The target is the LSM domain protein of Staphylococcus marylandisciuri.

Target sequence: MSFKLWEFEYKQVEMRLDNGKILKGTAFDFDDKEDNDSGYDSISIKTAGGTFDIDENRIVSIKEIK

Starting nanobody, numbered sequentially like the target rather than by an antibody scheme: QVQLQESGGGLVQPGGSLRLSCAASGSISSRTYMGWYRQAPGKQREPVAISLSDGRTKYAEPVKGRFTISRDNAQNKVYLQMNSLKPEDTAVYYCWLKYARSAYASWGQGTQVTVSS

Predicted structure:
């Protein structure tokens, strides 16, 4: 799955996860798959309910909002 | 911490070229991504190009084939060669540095690029 996560850094996003959860917030802290132990690209999202670090393989969809 | 200073902006006609430079100073204690973002009047800041810690590069679609990012790791500098410039490239261009596997990031003050006849 390729979402070009680095292009969302510092933007407001809506992200849908593979467990059905939808997260809305500010994307930040992109890390390339070669730097992650998981082997996936990752991005963090700061939401009203907390900050989450999400590997790309858990993302069903991501889009810029507003 | 890390300070970034851009240079090389200016006014250029459509089809022209500019080369932006950015020097990083201060204590750099981890592997870094370095790159360029831009912000046009009335728009959100958007990515342009990044150089990952291992030297691989990524480009935003509007600039592919026209812009080239490069780094001088010995001098902690990053460059952006901008060719075939268009009016829609008009923006303030910001140098950016991020530590790999860390939320730490630093921004330059920005340099204006204006593409107009």
């Amino acid at each position: 799955m390729s979402f070009k996560l680095w292009e969302f850094e510092y933007k407001q996003v809506e992200m849908r996860l593979d467990n059905g959860k939808i997260l809305k917030g500010t994307a930040f802290d992109f890390d390339d798959k070669e730097d992650n132990d998981s082997g996936y690209d990752s991005i963090s999202i700061k939401t009203a309910g907390g900050t989450f670090d999400i590997d790309e393989n858990r993302i069903v969809s991501i889009k810029e909002i507003k | 911490q890390v300070q970034l200073q851009e240079s090389g902006g200016g006014l250029v006609q459509p089809g022209g070229s500019l080369r932006l430079s950015c020097a990083a100073s201060g204590s750099i204690s981890s592997r870094t991504y370095m790159g360029w973002y831009r912000q046009a009047p009335g728009k959100q800041r958007e990515p342009v190009a990044i150089s990952l810690s291992d030297g691989r590069t990524k480009y935003a679609e509007p600039v592919k084939g026209r812009f080239t990012i490069s780094r001088d790791n010995a001098q902690n500098k990053v460059y952006l060669q901008m060719n075939s410039l268009k009016p829609e490239d008009t923006a303030v261009y910001y140098c950016w540095l991020k530590y790999a596997r860390s939320a730490y990031a630093s921004w330059g003050q920005g340099t204006q690029v204006t593409v107009s006849s």

All structures and binding effects described here were computed, not measured.

The first mutant combined L52N, S53H and D54Y in the binder's CDR2. L52 had packed against target D32, S53 had hydrogen-bonded to target D35, and D54 had grazed target E34. With these mutations, the complex was predicted to stay about as stable as before. N52 hydrogen-bonded to E34 and Y54 lay against it, while H53 found no lasting partner. The new contacts may simply have offset the old, and the starting design remained the incumbent.

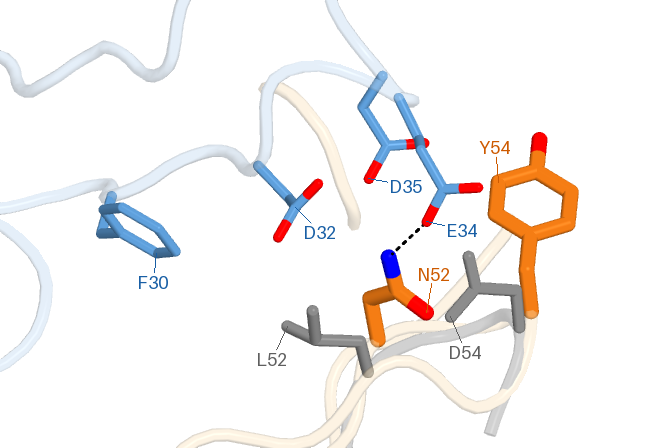
L52N and D54Y near target D32, E34 and D35, with old side chains gray, new ones orange and target residues blue. In every panel, a dashed line is a polar contact in that particular model; the text follows the consensus of the predictions, so the two can differ.

R31S in CDR1 came with R56I and Y59N in CDR2. R31 had formed a salt bridge with target D35, and R56 with target D32, despite the nearby positive K33; Y59 had brushed target W6 and E7. Set against the incumbent, this mutant was a weaker predicted binder. S31 and I56 made no steady contact, and N59 remained marginal. Removing positive charge from an acidic surface was a plausible cause, though the mutations could not be judged separately.

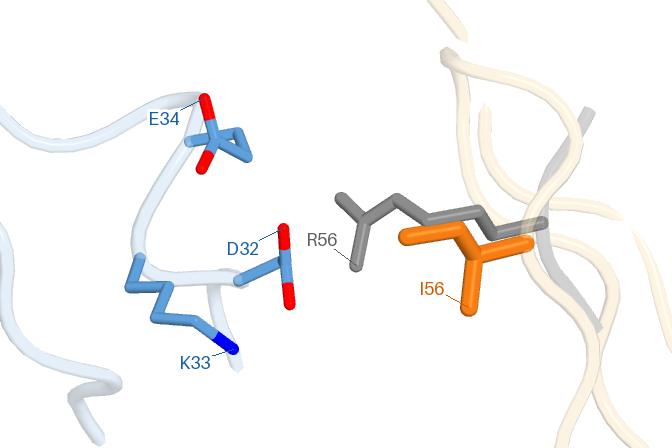
R56I beside target D32, K33 and E34.

R101G removed a CDR3 side chain that had packed on target D35 and paired with D37, while the residue also hydrogen-bonded to the backbone of D35 and, through its own backbone, to D31. Recognition of the target was expected to continue essentially unaltered. Glycine kept only the bond to D31, which needs no side chain. The arginine's salt bridge therefore seemed dispensable, but the incumbent stayed.

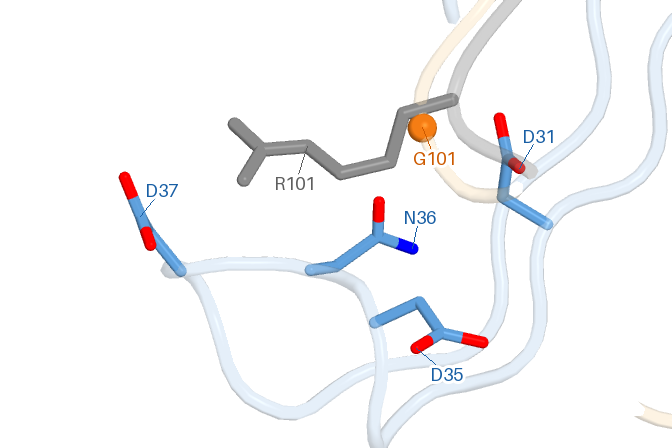
R101G with target D31, D35 and D37.

The next mutant joined K98R, Y99E and R101G in CDR3. K98 had formed salt bridges with target D29 and D31 and a hydrogen bond to the backbone of F30; Y99 had skimmed D31, and R101 had reached D35 and D37. The model left the interface about as strong as the incumbent's, which was retained. R98 reproduced the lysine's contacts, E99 had no stable partner, and G101 held D31 through its backbone. Either long cation apparently could serve at position 98.

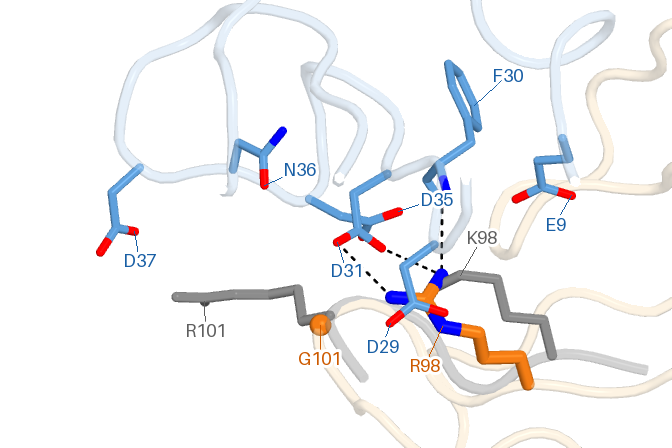
K98R and R101G along target D29, F30, D31, D35 and D37.

A100H enlarged a CDR3 residue that had rested against target D35. Weaker binding was computed. Histidine still packed on D35 but added no bond to it. The contacts did not explain the loss, although the bulky ring may have fitted the loop poorly.

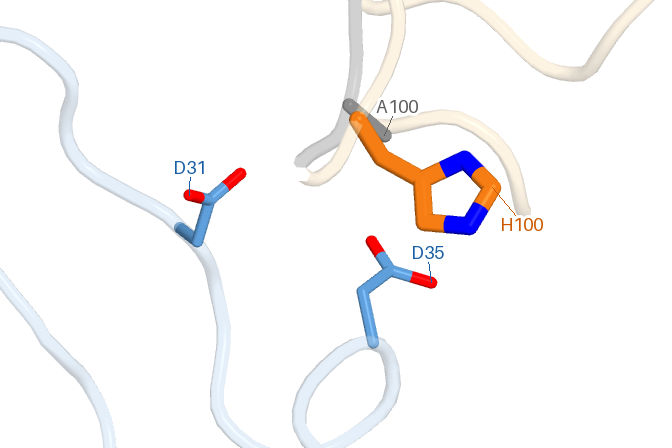
A100H next to target D31 and D35.

A103H replaced another CDR3 alanine, which had packed against target F28 and D29. Owing to this mutation, the modelled complex weakened. H103 kept that packing and even hydrogen-bonded to D29. An added bond need not repay the cost of accommodating and desolvating a larger polar group, which may have been the difficulty here.

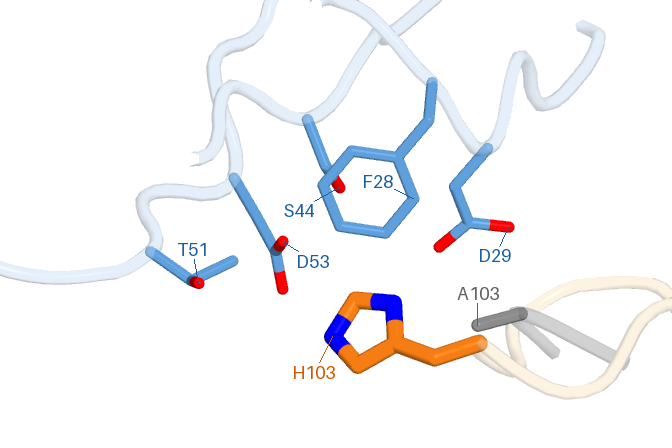
A103H against target F28 and D29.

R101N returned to the arginine that contacted target D31, D35 and D37. The mutant was predicted to be a roughly equivalent binder and did not displace the incumbent. Asparagine kept the hydrogen bonds to D31 and the backbone of D35 but lost the D37 salt bridge. As with glycine, the backbone bond seemed to matter more than the charge.

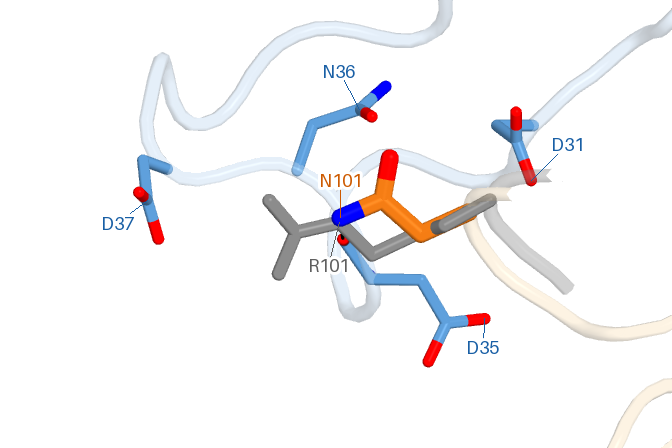
R101N with target D31, D35 and D37.

R31H, Y59Q and S102R altered all three CDRs. R31 had paired with target D35, Y59 had lain at the fringe of W6 and E7, and S102 at the fringe of D29 and D31. Recognition was predicted to improve, and this mutant became the incumbent. H31 had no steady contact, and Q59 and R102 touched the target only lightly. In the framework, binder Y37 gained a hydrogen bond to target W6, binder Q44 bonded to target E64, and binder P47 packed on target E9. Those hydrogen bonds had also appeared with A100H, so the contacts offered no clear explanation, and no single mutation could be credited.

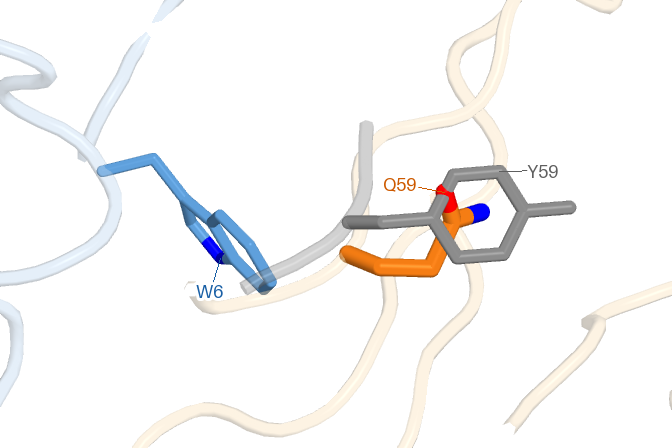
Y59Q beside target W6.

K98Y put an aromatic ring in place of the CDR3 lysine that bridged target D29 and D31. The model indicated a greatly weakened interface. No reliable bound arrangement emerged, so new contacts could not be assigned. Given the earlier tolerance of arginine, this pair of carboxylates probably required a positive partner.

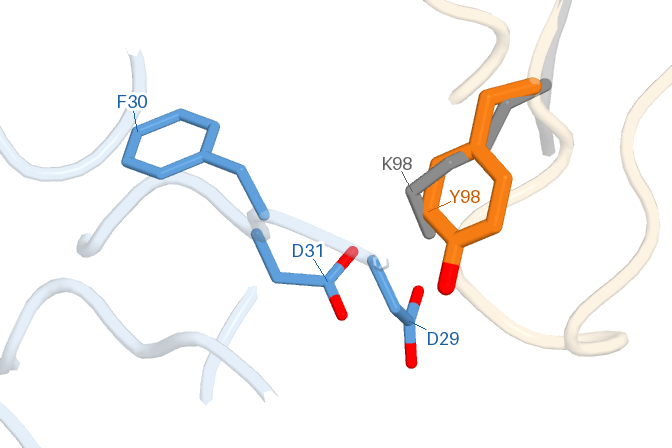
K98Y, laid onto the earlier design's pose, at target D29, F30 and D31.

Q59Y and R102S restored starting residues, accompanied by A103S. In the incumbent, Q59 had only grazed target W6 and E7, R102 target D29, and A103 target F28 and D29. Much weaker binding was computed. The replacements remained peripheral, but the framework lost its Y37 bond to target W6, its P47 packing on E9 and its A60 packing on E7. Lightly touching residues may thus have influenced how the whole binder sat, though their shares were unresolved.

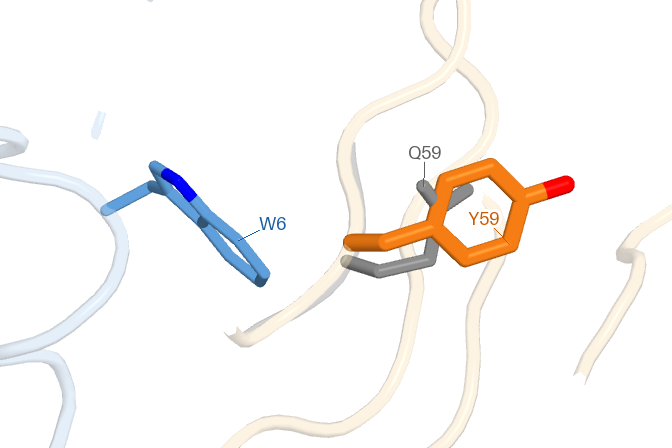
Q59Y beside target W6.

A100P changed the CDR3 alanine lying against target D35. With this mutation, the predicted complex strengthened, and the mutant became the incumbent. Proline kept the packing, and binder K98 regained its hydrogen bond to the backbone of target F30. Proline restricts backbone rotation and may have held the loop in its binding shape, something the larger histidine could not offer.

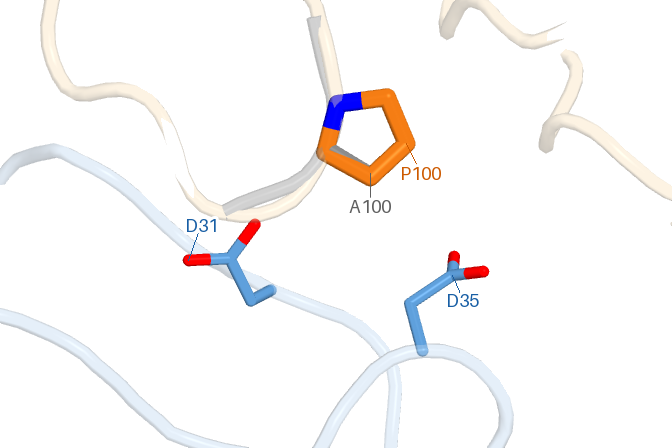
A100P next to target D31 and D35.

R56I, now alone, removed the CDR2 arginine paired with target D32 and close to K33. Against the incumbent, it was a far weaker predicted binder. Isoleucine made no lasting contact, and binder D54 now lay near the like charge of D32. The arginine had probably both gripped D32 and offset that repulsion.

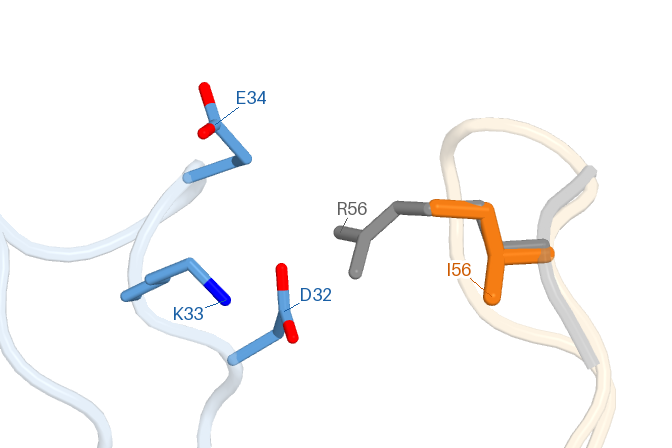
R56I beside target D32, K33 and E34.

Y33V in CDR1 was combined with K98P and R101Y in CDR3. Y33 had packed on target D31 and D35 and hydrogen-bonded to D35 and the backbone of D32; K98 had bridged D29 and D31, and R101 had contacted D31, D35 and D37. Recognition was expected to deteriorate sharply. The model could not place this binder with confidence. Losing the charge at position 98 might have sufficed, but the other mutations could also have contributed.

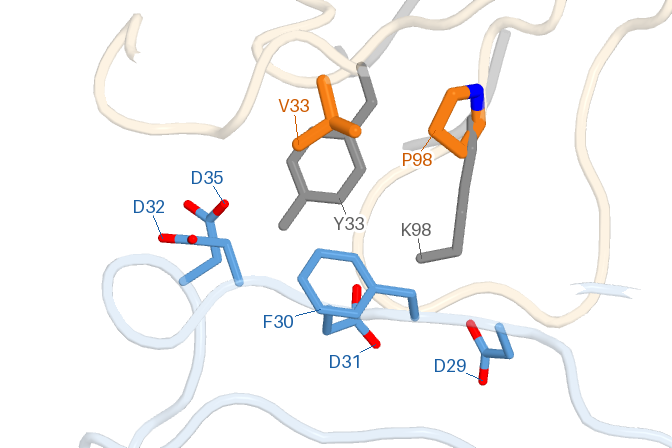
Y33V and K98P, laid onto the earlier design's pose, along target D29 to D32 and D35.

Y33V was then made alone, removing the ring and hydroxyl that engaged target D31, D32 and D35. The modelled interface weakened severely. Valine scarcely reached D35, and binder K98 lost its packing on target D29. A short aliphatic group evidently could not replace the tyrosine's reach and hydrogen bonding.

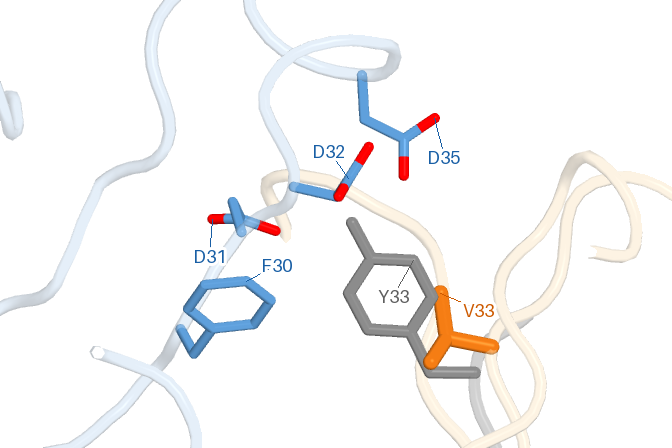
Y33V facing target F30, D31, D32 and D35.

R56S placed a small polar residue at the CDR2 site that paired with target D32. The computed result was far weaker binding. Serine had no steady partner. Since polar and hydrophobic replacements had fared alike, the arginine's charge and length were probably what mattered.

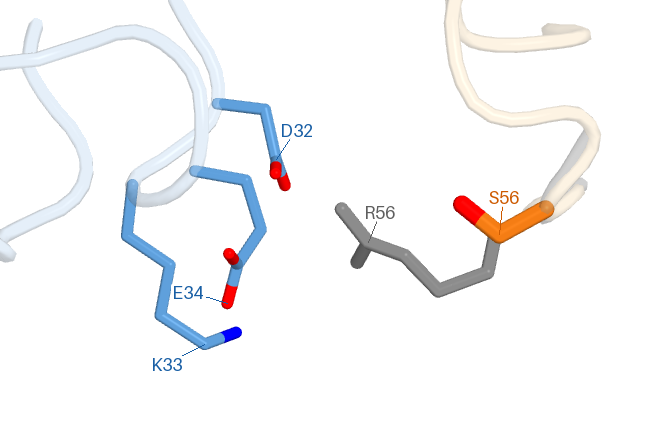
R56S beside target D32, K33 and E34.

Q59Y, P100A and R101K came together. Q59 had brushed target W6 and E7, P100 had packed on D35, and R101 had contacted D31, D35 and D37. Owing to these mutations, the predicted complex weakened greatly. Each replacement kept much the same contacts, although binder A60 lost its packing on target W6. Undoing the proline probably contributed. Q59Y had now featured in two large losses, but was never tested alone.

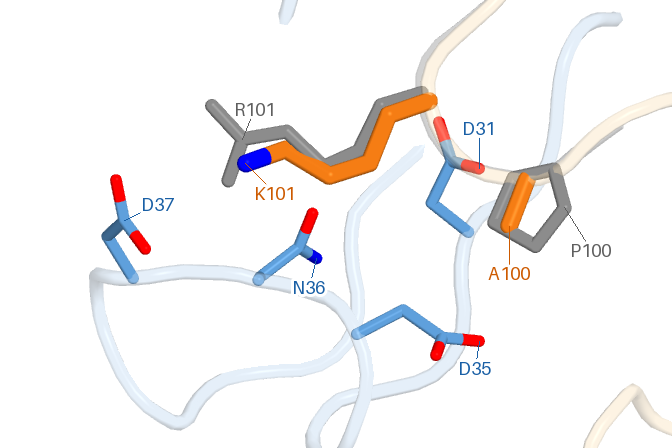
R101K and P100A near target D31, D35 and D37.

A105F enlarged a CDR3 residue that had lightly touched target Y10. This mutant was a weaker predicted binder than the incumbent. The ring packed on target D29, while binder K98 lost its packing there and binder W96 lost its hydrogen bond to Y10. The new bulk seemed to displace more useful contacts.

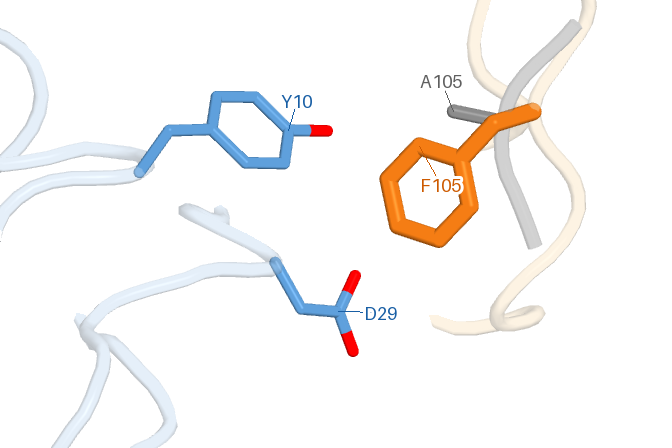
A105F with target Y10 and D29.

The best design overall was therefore the A100P mutant, which also carried R31H, Y59Q and S102R. It was predicted to bind better than the start, with a confidently modelled interface in which H31 now hydrogen-bonded to target D35.

Final sequence: QVQLQESGGGLVQPGGSLRLSCAASGSISSHTYMGWYRQAPGKQREPVAISLSDGRTKQAEPVKGRFTISRDNAQNKVYLQMNSLKPEDTAVYYCWLKYPRRAYASWGQGTQVTVSS

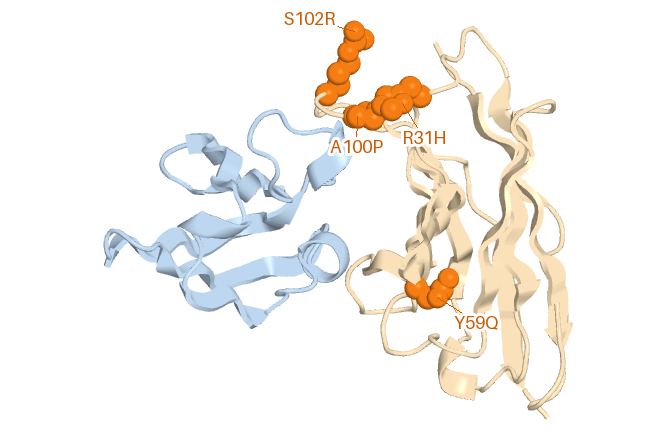
The whole final complex, with the target pale blue, the binder pale orange and side chains that differ from the start as orange spheres.

The predictions favored a binder that met the target's acidic stretch from D29 to D35 with precisely placed partners: lysine or arginine at 98 for D29 and D31, arginine at 56 for D32, and tyrosine at 33 for D31, D32 and D35. Proline was preferred at 100, and H31, Q59 and R102 were favored as a set. Position 101 tolerated glycine or asparagine, with its backbone bond to D31 preserved. Binder Y37, P47, I50, K58, W96 and W107 covered target W6 and Y10, although none was mutated to test its worth. The changes to avoid were loss of the positive charge at 56 or 98, valine in place of Y33, histidine at 100 or 103, and phenylalanine at 105, even where the larger side chain offered a new contact.